# Fitting a nanobody to a DUF192 protein, side chain by side chain

The surface this nanobody covers is mostly loops, with a short stretch of helix and a few strand residues. It belongs to a DUF192 domain-containing protein from Alphaproteobacteria. The helix presents charged side chains, while the loops offer aromatic rings and exposed backbone.

Target sequence: MNAIFRKAGLALGLSLLAFSAVAQESEDLATIVSGDLRHEFTVEVVDTDETRSRGLMFVEELAPDAGMLFDFFEERPVAFWMQNTLIPLDMLFIKSDGEIARIHENAVPMDRTAIPSGEPVRFVLEIPGGRSAELGLEAGDTLEHPRVGTEAEAAVE

Starting nanobody: EVQLVESGGGVVQPGGSLRLSCAASGFTLSKYDMSWVRQAPGKGPEWVSYIFSDDGSTRYADSVKGRFTISRDNSKNTLYLQMNSLRPEDTALYYCAKPSRVDLGDNPPLSSQGTLVTVSS

Folding the sequences together gives this model.
Amino acid sequence: MNAIFRKAGLALGLSLLAFSAVAQESEDLATIVSGDLRHEFTVEVVDTDETRSRGLMFVEELAPDAGMLFDFFEERPVAFWMQNTLIPLDMLFIKSDGEIARIHENAVPMDRTAIPSGEPVRFVLEIPGGRSAELGLEAGDTLEHPRVGTEAEAAVE
Amino acid sequence: EVQLVESGGGVVQPGGSLRLSCAASGFTLSKYDMSWVRQAPGKGPEWVSYIFSDDGSTRYADSVKGRFTISRDNSKNTLYLQMNSLRPEDTALYYCAKPSRVDLGDNPPLSSQGTLVTVSS
């Protein structure tokens, strides 16, 4: 599962050979809709205590269109920190309906200061630090993902 | 009660060895990534070593590579740090941790209180 993020750089050449016109509805695609613009990210979804706790720890590179989608199955207050995290990240705190409640930009590597959600959220999308500013992402923009709008039977964590 | 309790610290001469132990209770250690952290006098915490729960792979700070080995014994629910070829600059308070990127209020990051390792001639 975390092997994608622990390996150096995906080769650009793979995308040229494998891409098909068939739309992919898998959990590995998260789209942020900002006004008339759509921004696609390839994500790993983490939804267990252990995988959420690891997150992107020790990941040395994250492609500009890659990220990690944390799913907590219901809205709750959460806090993140950059423990064992080697690269800067943007954290998008997202409500159960897909609305971005808050963006924390350029979280500092290895910083153990808590970064709270501010309000209850169901998802957090982590992307490379600075990407939200580059793309003009804001609170109020919308996540599109198969998990948005679902009511999952949550495992007790 | 969820706990991490470490042992094995002490005073050792340069070039010596120590093995630190960290016993977990209240949770299954093998389900979580685990790490060792140290804090030298007057300095901030320094990450030392890490073991991944899923494949058992390990990572080390450059300052300890080749000298320290992290391991675990799942039957004893215990994490270890074997420290060889110790140097005076390894003097620090050592603690083990169940690190976390996230706190939900019911699963906070967990660390032990620490055991002092002193390397002096």
């Amino acid at each position: 599962m975390n092997a994608i993020f622990r390996k150096a750089g995906l080769a650009l050449g793979l995308s040229l050979l494998a891409f098909s016109a068939v739309a992919q509805e898998s959990e590995d695609l998260a789209t942020i809709v900002s006004g008339d613009l759509r921004h696609e990210f390839t994500v790993e979804v983490v939804d267990t205590d252990e995988t959420r706790s690891r997150g992107l720890m020790f990941v040395e590179e994250l492609a500009p269109d890659a990220g990690m989608l944390f799913d907590f199955f219901e809205e709750r207050p959460v806090a993140f920190w950059m423990q064992n995290t080697l690269i800067p990240l943007d954290m998008l705190f997202i409500k159960s309906d897909g609305e971005i409640a808050r963006i924390h930009e350029n979280a500092v590597p290895m910083d153990r200061t808590a970064i709270p959600s501010g309000e209850p959220v169901r998802f957090v999308l982590e992307i490379p630090g600075g990407r939200s500013a580059e793309l003009g992402l804001e609170a109020g923009d919308t996540l599109e993902h198969p998990r948005v709008g679902t009511e999952a039977e949550a495992a007790v964590e | 009660e969820v706990q991490l309790v470490e042992s094995g610290g002490g005073v050792v001469q340069p070039g010596g060895s120590l093995r630190l132990s960290c016993a977990a209770s209240g949770f299954t250690l093998s389900k979580y990534d685990m790490s060792w952290v140290r804090q030298a006098p007057g300095k901030g915490p320094e990450w030392v070593s890490y073991i991944f729960s899923d494949d058992g792979s390990t990572r080390y700070a450059d300052s300890v590579k080749g000298r320290f080995t992290i391991s675990r014994d799942n039957s004893k629910n215990t994490l270890y740090l074997q420290m060889n070829s110790l140097r005076p600059e390894d003097t620090a308070l050592y603690y083990c941790a169940k690190p976390s990127r996230v706190d939900l209020g019911d699963n906070p990051p967990l660390s032990s209180q620490g055991t002092l390792v002193t390397v002096s001639s």

Residues are numbered sequentially along each chain, without an antibody numbering scheme. Every structure and outcome here comes from computation, and none from measurement.

In the starting model, the binder's Asp33 and Asp54 form salt bridges with the target's Arg54, and its Trp47, Tyr50 and Phe52 gather around target Phe58. Its third binding loop, CDR3, runs along the target's backbone at Ala79 and Trp81. Each mutant is made from, and compared with, the best sequence so far, called the working design.

## 1. Arg59 to Lys, Arg101 to Pro

With Arg59 to Lys and Arg101 to Pro, the binder is predicted to hold the target far less firmly. In the working design, Arg101 forms a salt bridge with target Glu126 and backbone hydrogen bonds with target Ser53 and Trp81, while Arg59 pairs with target Glu60. Proline lacks both the charge and a backbone NH, making it the likelier cause, though the mutant has no reliable pose to inspect.

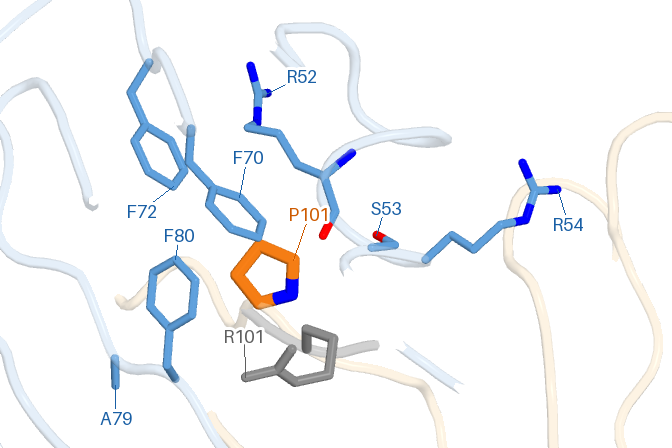
Binder Arg101 to Pro, with the old side chain gray, the new one orange, and target residues including Ser53 and Phe80 blue. Throughout, dashed lines are the polar contacts of just the one model drawn; the text counts only contacts that most of the models share.

## 2. Tyr50 to Arg, Arg101 to Ile

The mutant carrying Tyr50 to Arg and Arg101 to Ile shows greatly reduced predicted binding. It cannot be placed on the target with confidence. Isoleucine cannot reproduce Arg101's polar side-chain contacts, and the new arginine puts a charge where Tyr50 rests against target Met57, Phe58 and Asn84. Either replacement could be responsible.

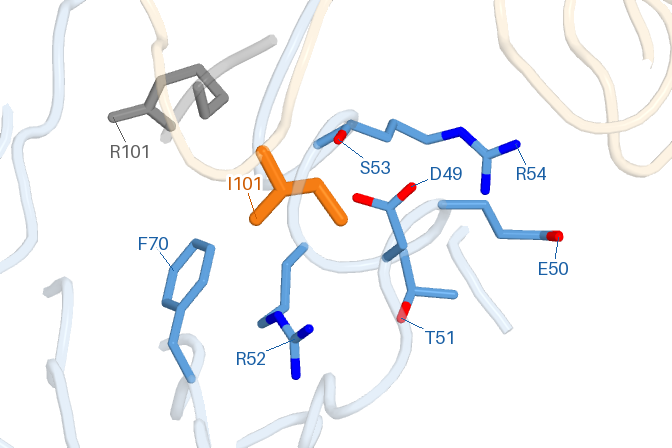
Binder Arg101 to Ile, laid onto the working design's pose near target Arg52, Ser53 and Phe70.

## 3. Val102 to Gly, Asp106 to Arg

For Val102 to Gly with Asp106 to Arg, the predicted outcome is a loss of affinity. Val102 nestles against target Arg52, Phe72 and Phe80, a patch that glycine only grazes. Binder position 106, previously without a steady contact, now brings a positive charge beside target Arg76. Lost packing and repulsion may both contribute.

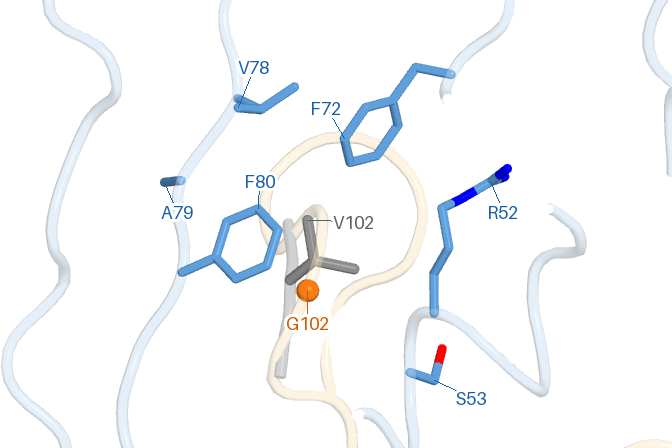
Binder Val102 to Gly, among target Arg52, Phe72 and Phe80.

## 4. Asp103 to Glu

With Asp103 to Glu, the binder is expected to hold the target about as firmly. Both residues lie against target Trp81 and share a backbone hydrogen bond with target Ala79, so the extra length seems to add nothing. A few contacts elsewhere disappear without evident cost. The starting sequence remains the working design.

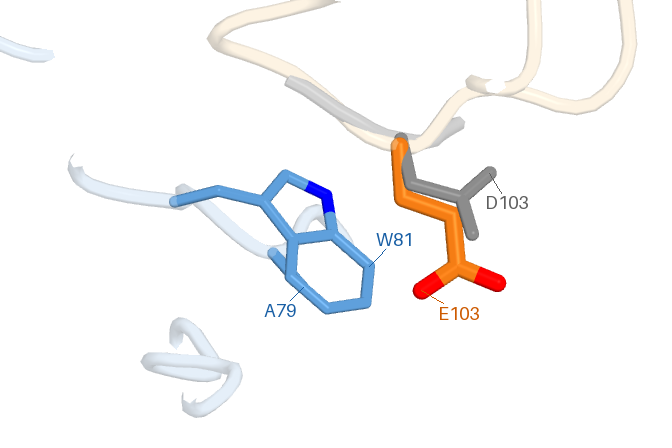
Binder Asp103 to Glu, beside target Ala79 and Trp81.

## 5. Tyr32 to His

The Tyr32 to His mutant shows greatly improved predicted binding. Tyrosine simply leans on Glu50 in the target's helix, whereas histidine keeps that contact and adds a hydrogen bond. Its smaller ring probably places a donor at a better distance from the carboxylate. The gain comes despite lost contacts with target Arg6 and a lost hydrogen bond to target Arg54. His32 joins the working design.

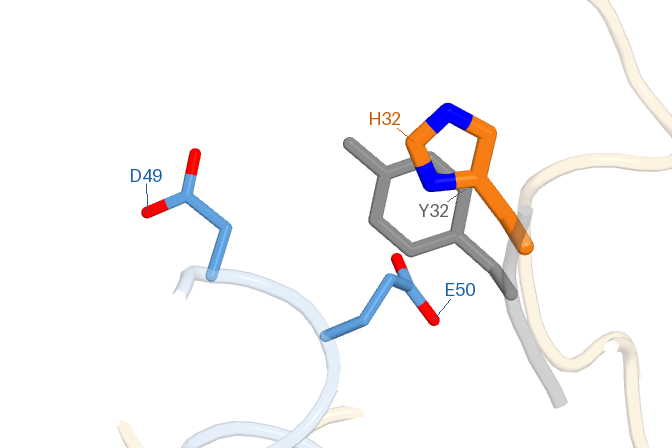
Binder Tyr32 to His, beside target Asp49 and Glu50.

## 6. Ser100 to Gly, Leu104 to Gly

For Ser100 to Gly with Leu104 to Gly, the prediction is a large loss of affinity. Ser100 normally hydrogen-bonds to target Ser53, and Leu104 covers target Phe72, Arg76 and Val78. Two glycines remove those side chains and probably loosen CDR3, which may explain why no dependable pose emerges.

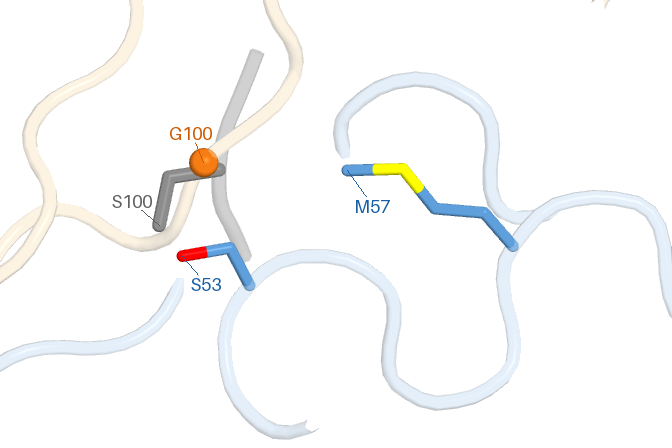
Binder Ser100 to Gly, near target Ser53 and Met57.

## 7. Leu104 to Glu

With Leu104 to Glu, the modelled binder holds the target about as firmly. Glutamate still touches target Phe72 and gains salt bridges with target Arg52 and Arg76, but it leaves the target's Val78 and approaches its negatively charged Asp49. The gains and costs appear to cancel. The working design keeps leucine.

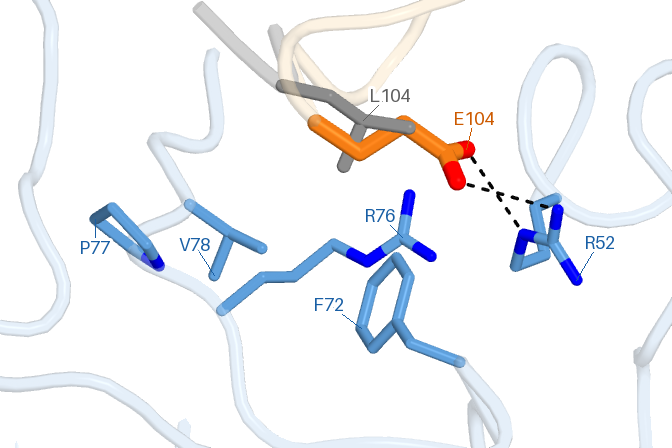
Binder Leu104 to Glu, among target Arg52, Phe72 and Arg76.

## 8. Lys31 to Asn, Arg101 to His

The mutant combining Lys31 to Asn and Arg101 to His shows sharply reduced predicted binding. Histidine preserves the backbone bonds to target Ser53 and Trp81. However, the salt bridge to target Glu126 becomes a hydrogen bond, and the bond to target Thr85 disappears. Lys31 has only a glancing contact with target Glu50 to lose, so the missing arginine is the more plausible cause.

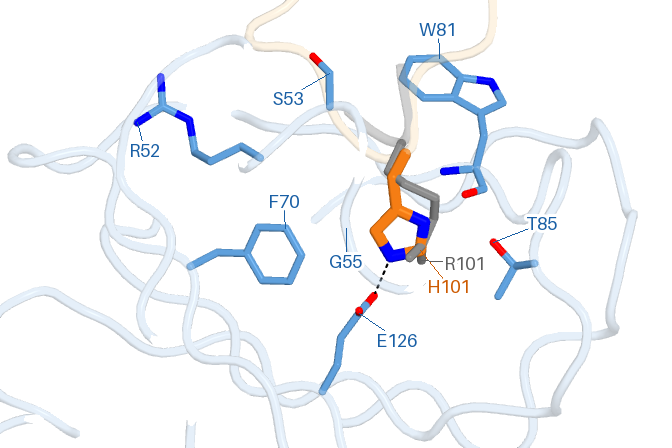
Binder Arg101 to His, with target Ser53, Trp81, Thr85 and Glu126.

## 9. Phe52 to Leu

For Phe52 to Leu, the computed outcome is a loss of affinity. The phenyl ring spans target Arg54 and Phe58, while leucine reaches only Arg54. The binder's His32 also loses its hold on target Glu50. A broad, flat side chain seems better able to bridge the helix and the neighbouring loop.

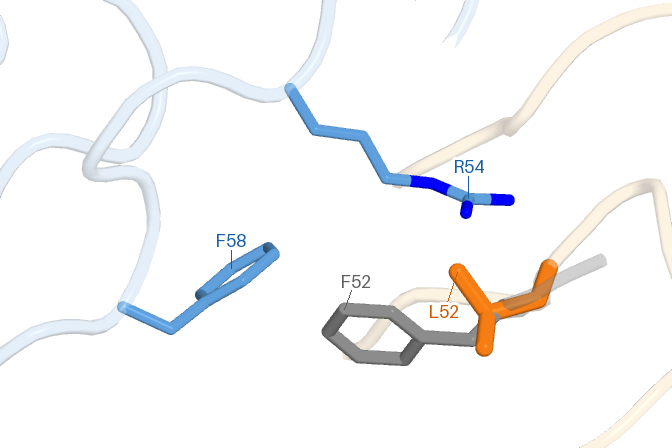
Binder Phe52 to Leu, beside target Arg54 and Phe58.

## 10. His32 to Gly, Val102 to Thr

With His32 to Gly and Val102 to Thr, the binder is predicted to hold the target less firmly. Glycine gives up the packing and hydrogen bond with target Glu50. Threonine keeps most of valine's contacts and bonds to the backbone of target Ala79, but no longer touches target Phe70. Losing histidine probably matters, and a hydroxyl among aromatic rings may add to the cost.

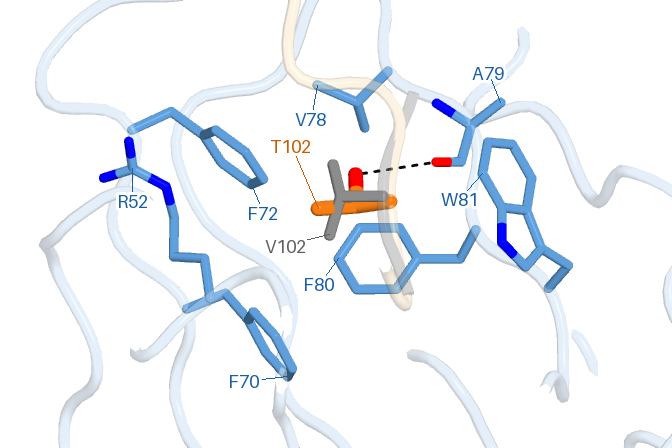
Binder Val102 to Thr, among target Phe70, Phe72, Ala79 and Phe80.

## 11. Asp54 to Gly, Asp106 to Gly

The mutant with Asp54 to Gly and Asp106 to Gly shows much weaker predicted binding. In the current working design, these aspartates form salt bridges with target Arg54 and Arg76, respectively. Neither glycine makes a lasting contact. Pairing the target's arginines appears valuable, though the two bridges cannot be weighed separately here.

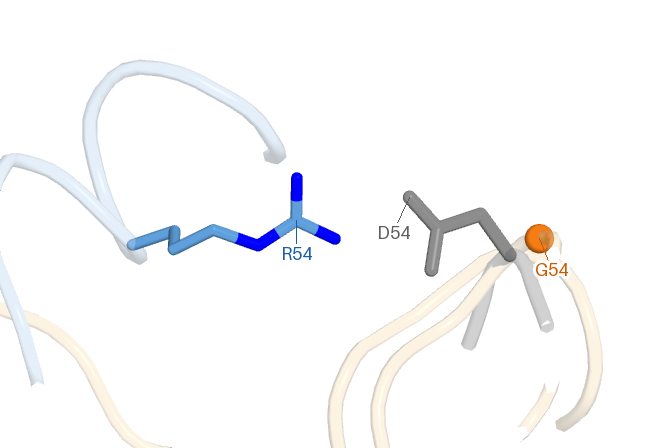
Binder Asp54 to Gly, beside target Arg54.

## 12. His32 to Arg, Asp33 to Tyr

For His32 to Arg with Asp33 to Tyr, the predicted outcome is a large loss of affinity. The original pair complements the target's helix, with His32 bonding to target Glu50 and Asp33 to target Arg54. The mutant has no trustworthy pose, perhaps because two bulky residues crowd the helix while removing a useful negative charge.

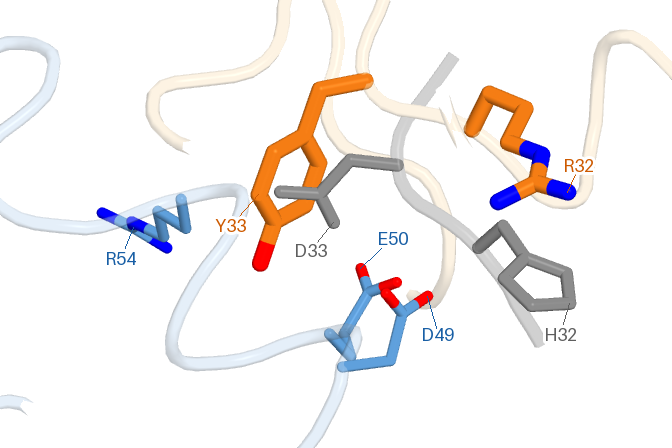
Binder His32 to Arg and Asp33 to Tyr, near target Asp49, Glu50 and Arg54.

## 13. Val102 to Ile, Asp103 to Phe

With Val102 to Ile and Asp103 to Phe, the binder is expected to hold the target more firmly. Isoleucine stays against target Arg52, Phe72 and Phe80, although it misses Phe70 in this model. Phenylalanine retains aspartate's backbone bond and its contact with target Trp81, and now also presses against target Ala79. Burying more nonpolar surface is a reasonable explanation, but neither replacement can be credited alone. Both enter the working design.

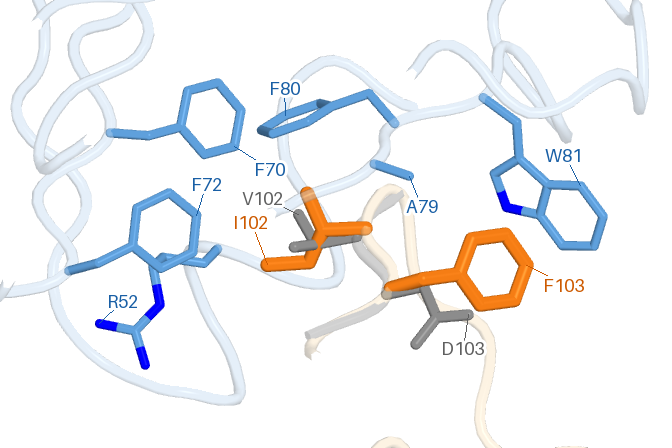
Binder Val102 to Ile and Asp103 to Phe, with target Phe72, Ala79, Phe80 and Trp81.

## 14. Asp33 to Pro, Ser100 to Arg

The mutant bearing Asp33 to Pro and Ser100 to Arg shows greatly reduced predicted binding. Its position on the target is uncertain. Proline cannot supply Asp33's salt bridge to target Arg54, and arginine may be too large for the spot serine occupies against target Ser53.

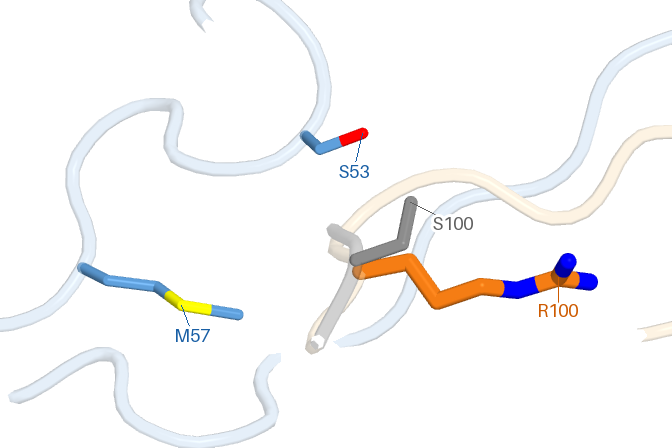
Binder Ser100 to Arg, near target Ser53 and Met57.

## 15. Asp33 to Gln

For Asp33 to Gln alone, the prediction is a large loss of affinity. Glutamine still touches target Arg54, but the salt bridge is gone, as is the backbone hydrogen bond to target Glu50. Binder His32 also stops packing against that glutamate. Aspartate's interactions here apparently outweigh the cost of sitting near Glu50's like charge.

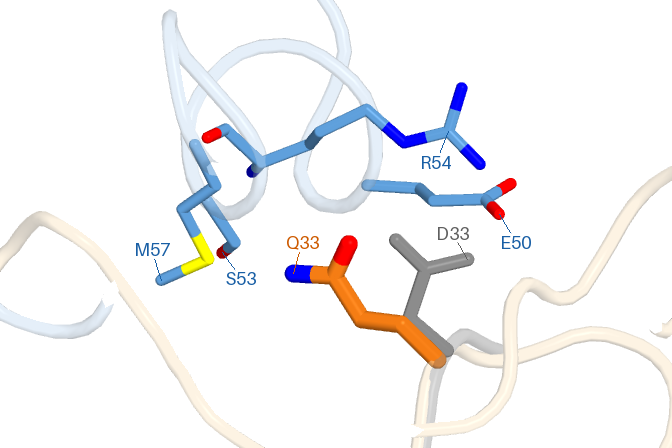
Binder Asp33 to Gln, with target Glu50, Ser53, Arg54 and Met57.

## 16. Asp33 to Tyr, Arg101 to Gly

With Asp33 to Tyr and Arg101 to Gly, the binder is predicted to hold the target far less firmly. These replacements remove salt-bridge partners for target Arg54 and Glu126 at once. That may be why the model finds no convincing bound arrangement.

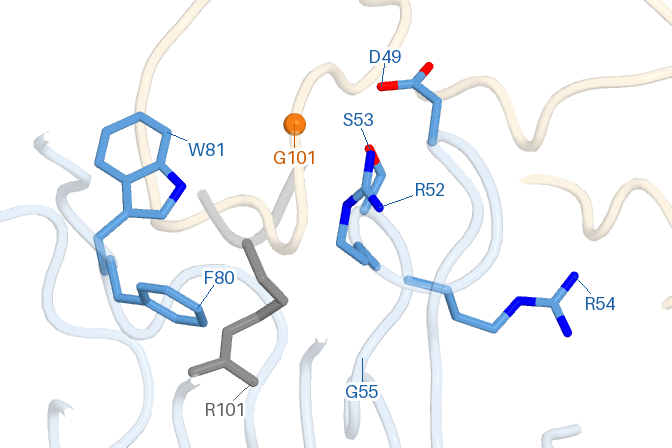
Binder Arg101 to Gly, laid onto the working design's pose near target Ser53, Phe80 and Trp81.

## 17. Tyr50 to Lys, Ile102 to Asn

The mutant pairing Tyr50 to Lys with Ile102 to Asn shows much weaker predicted binding. Tyr50 ordinarily covers target Met57 and Phe58, and Ile102 meets target Phe72 and Phe80. Charged or strongly polar side chains probably suit these greasy patches poorly, though there is no reliable pose to confirm it.

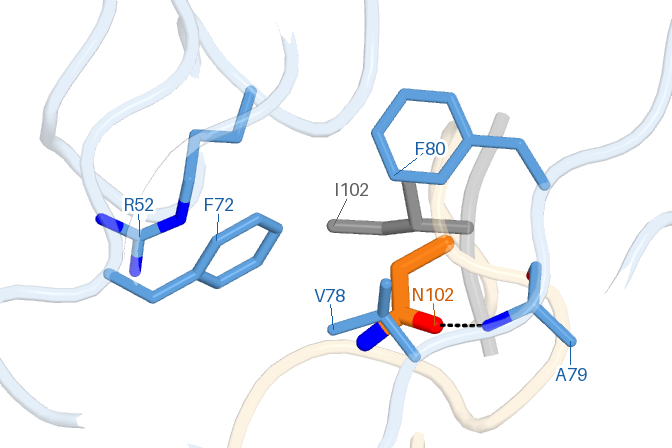
Binder Ile102 to Asn, among target Arg52, Phe72 and Phe80.

## 18. Phe103 to Leu, Gly105 to Pro

For Phe103 to Leu with Gly105 to Pro, the predicted outcome is a gain of affinity. Leucine keeps phenylalanine's contacts with target Ala79 and Trp81 and also reaches target Ala114, while binder Leu104 regains contact with target Val78. Proline only brushes target Pro77, so any benefit from it may come from stiffening the loop. The two effects cannot be separated, and both replacements are kept.

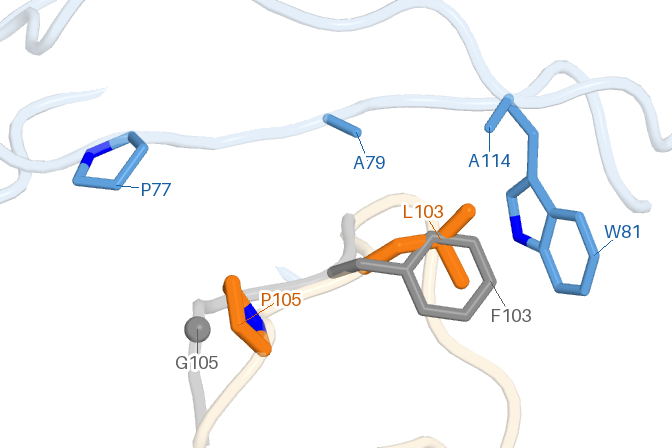
Binder Phe103 to Leu and Gly105 to Pro, with target Pro77, Ala79, Trp81 and Ala114.

## What this target asks of a binder

Mutant 18 is the best design overall, with far stronger predicted binding than the start. Its net replacements are Tyr32 to His, Val102 to Ile, Asp103 to Leu and Gly105 to Pro.

Final sequence: EVQLVESGGGVVQPGGSLRLSCAASGFTLSKHDMSWVRQAPGKGPEWVSYIFSDDGSTRYADSVKGRFTISRDNSKNTLYLQMNSLRPEDTALYYCAKPSRILLPDNPPLSSQGTLVTVSS

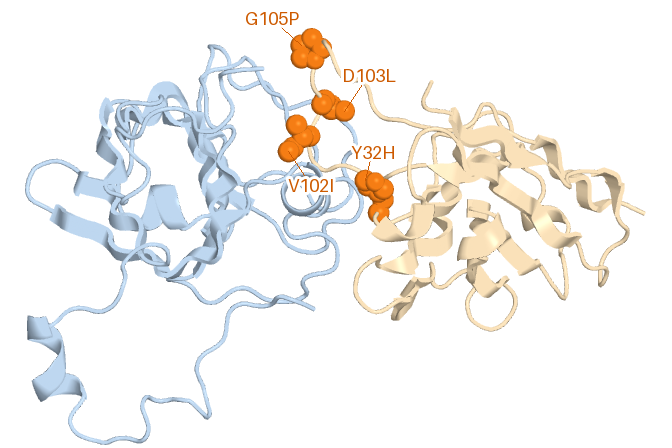
The final complex, with the target pale blue, the binder pale orange, and side chains that differ from the start as orange spheres.

At the target's helix, the predictions favor matched polar partners: binder His32 to hydrogen-bond with target Glu50, and aspartates at binder positions 33 and 54 to pair with target Arg54. Next to these, they favor aromatic rings at binder positions 50 and 52 against target Phe58. The evidence is most direct for His32, Asp33 and Phe52, each tested by a single replacement.

In CDR3, the preferences rest mostly on paired replacements. The predictions favor a small, polar Ser100, followed by Arg101 reaching target Thr85 and Glu126. They then favor nonpolar side chains: Ile102 among the target's Phe70, Phe72 and Phe80, and Leu103 over its Ala79, Trp81 and Ala114. Binder position 104 accepts leucine or glutamate, and proline fits at 105.

The models argue against removing the charges that face target Arg54 and Glu126, crowding the helix with bulky residues, putting strongly polar groups on the aromatic patches, and trimming contact residues to glycine.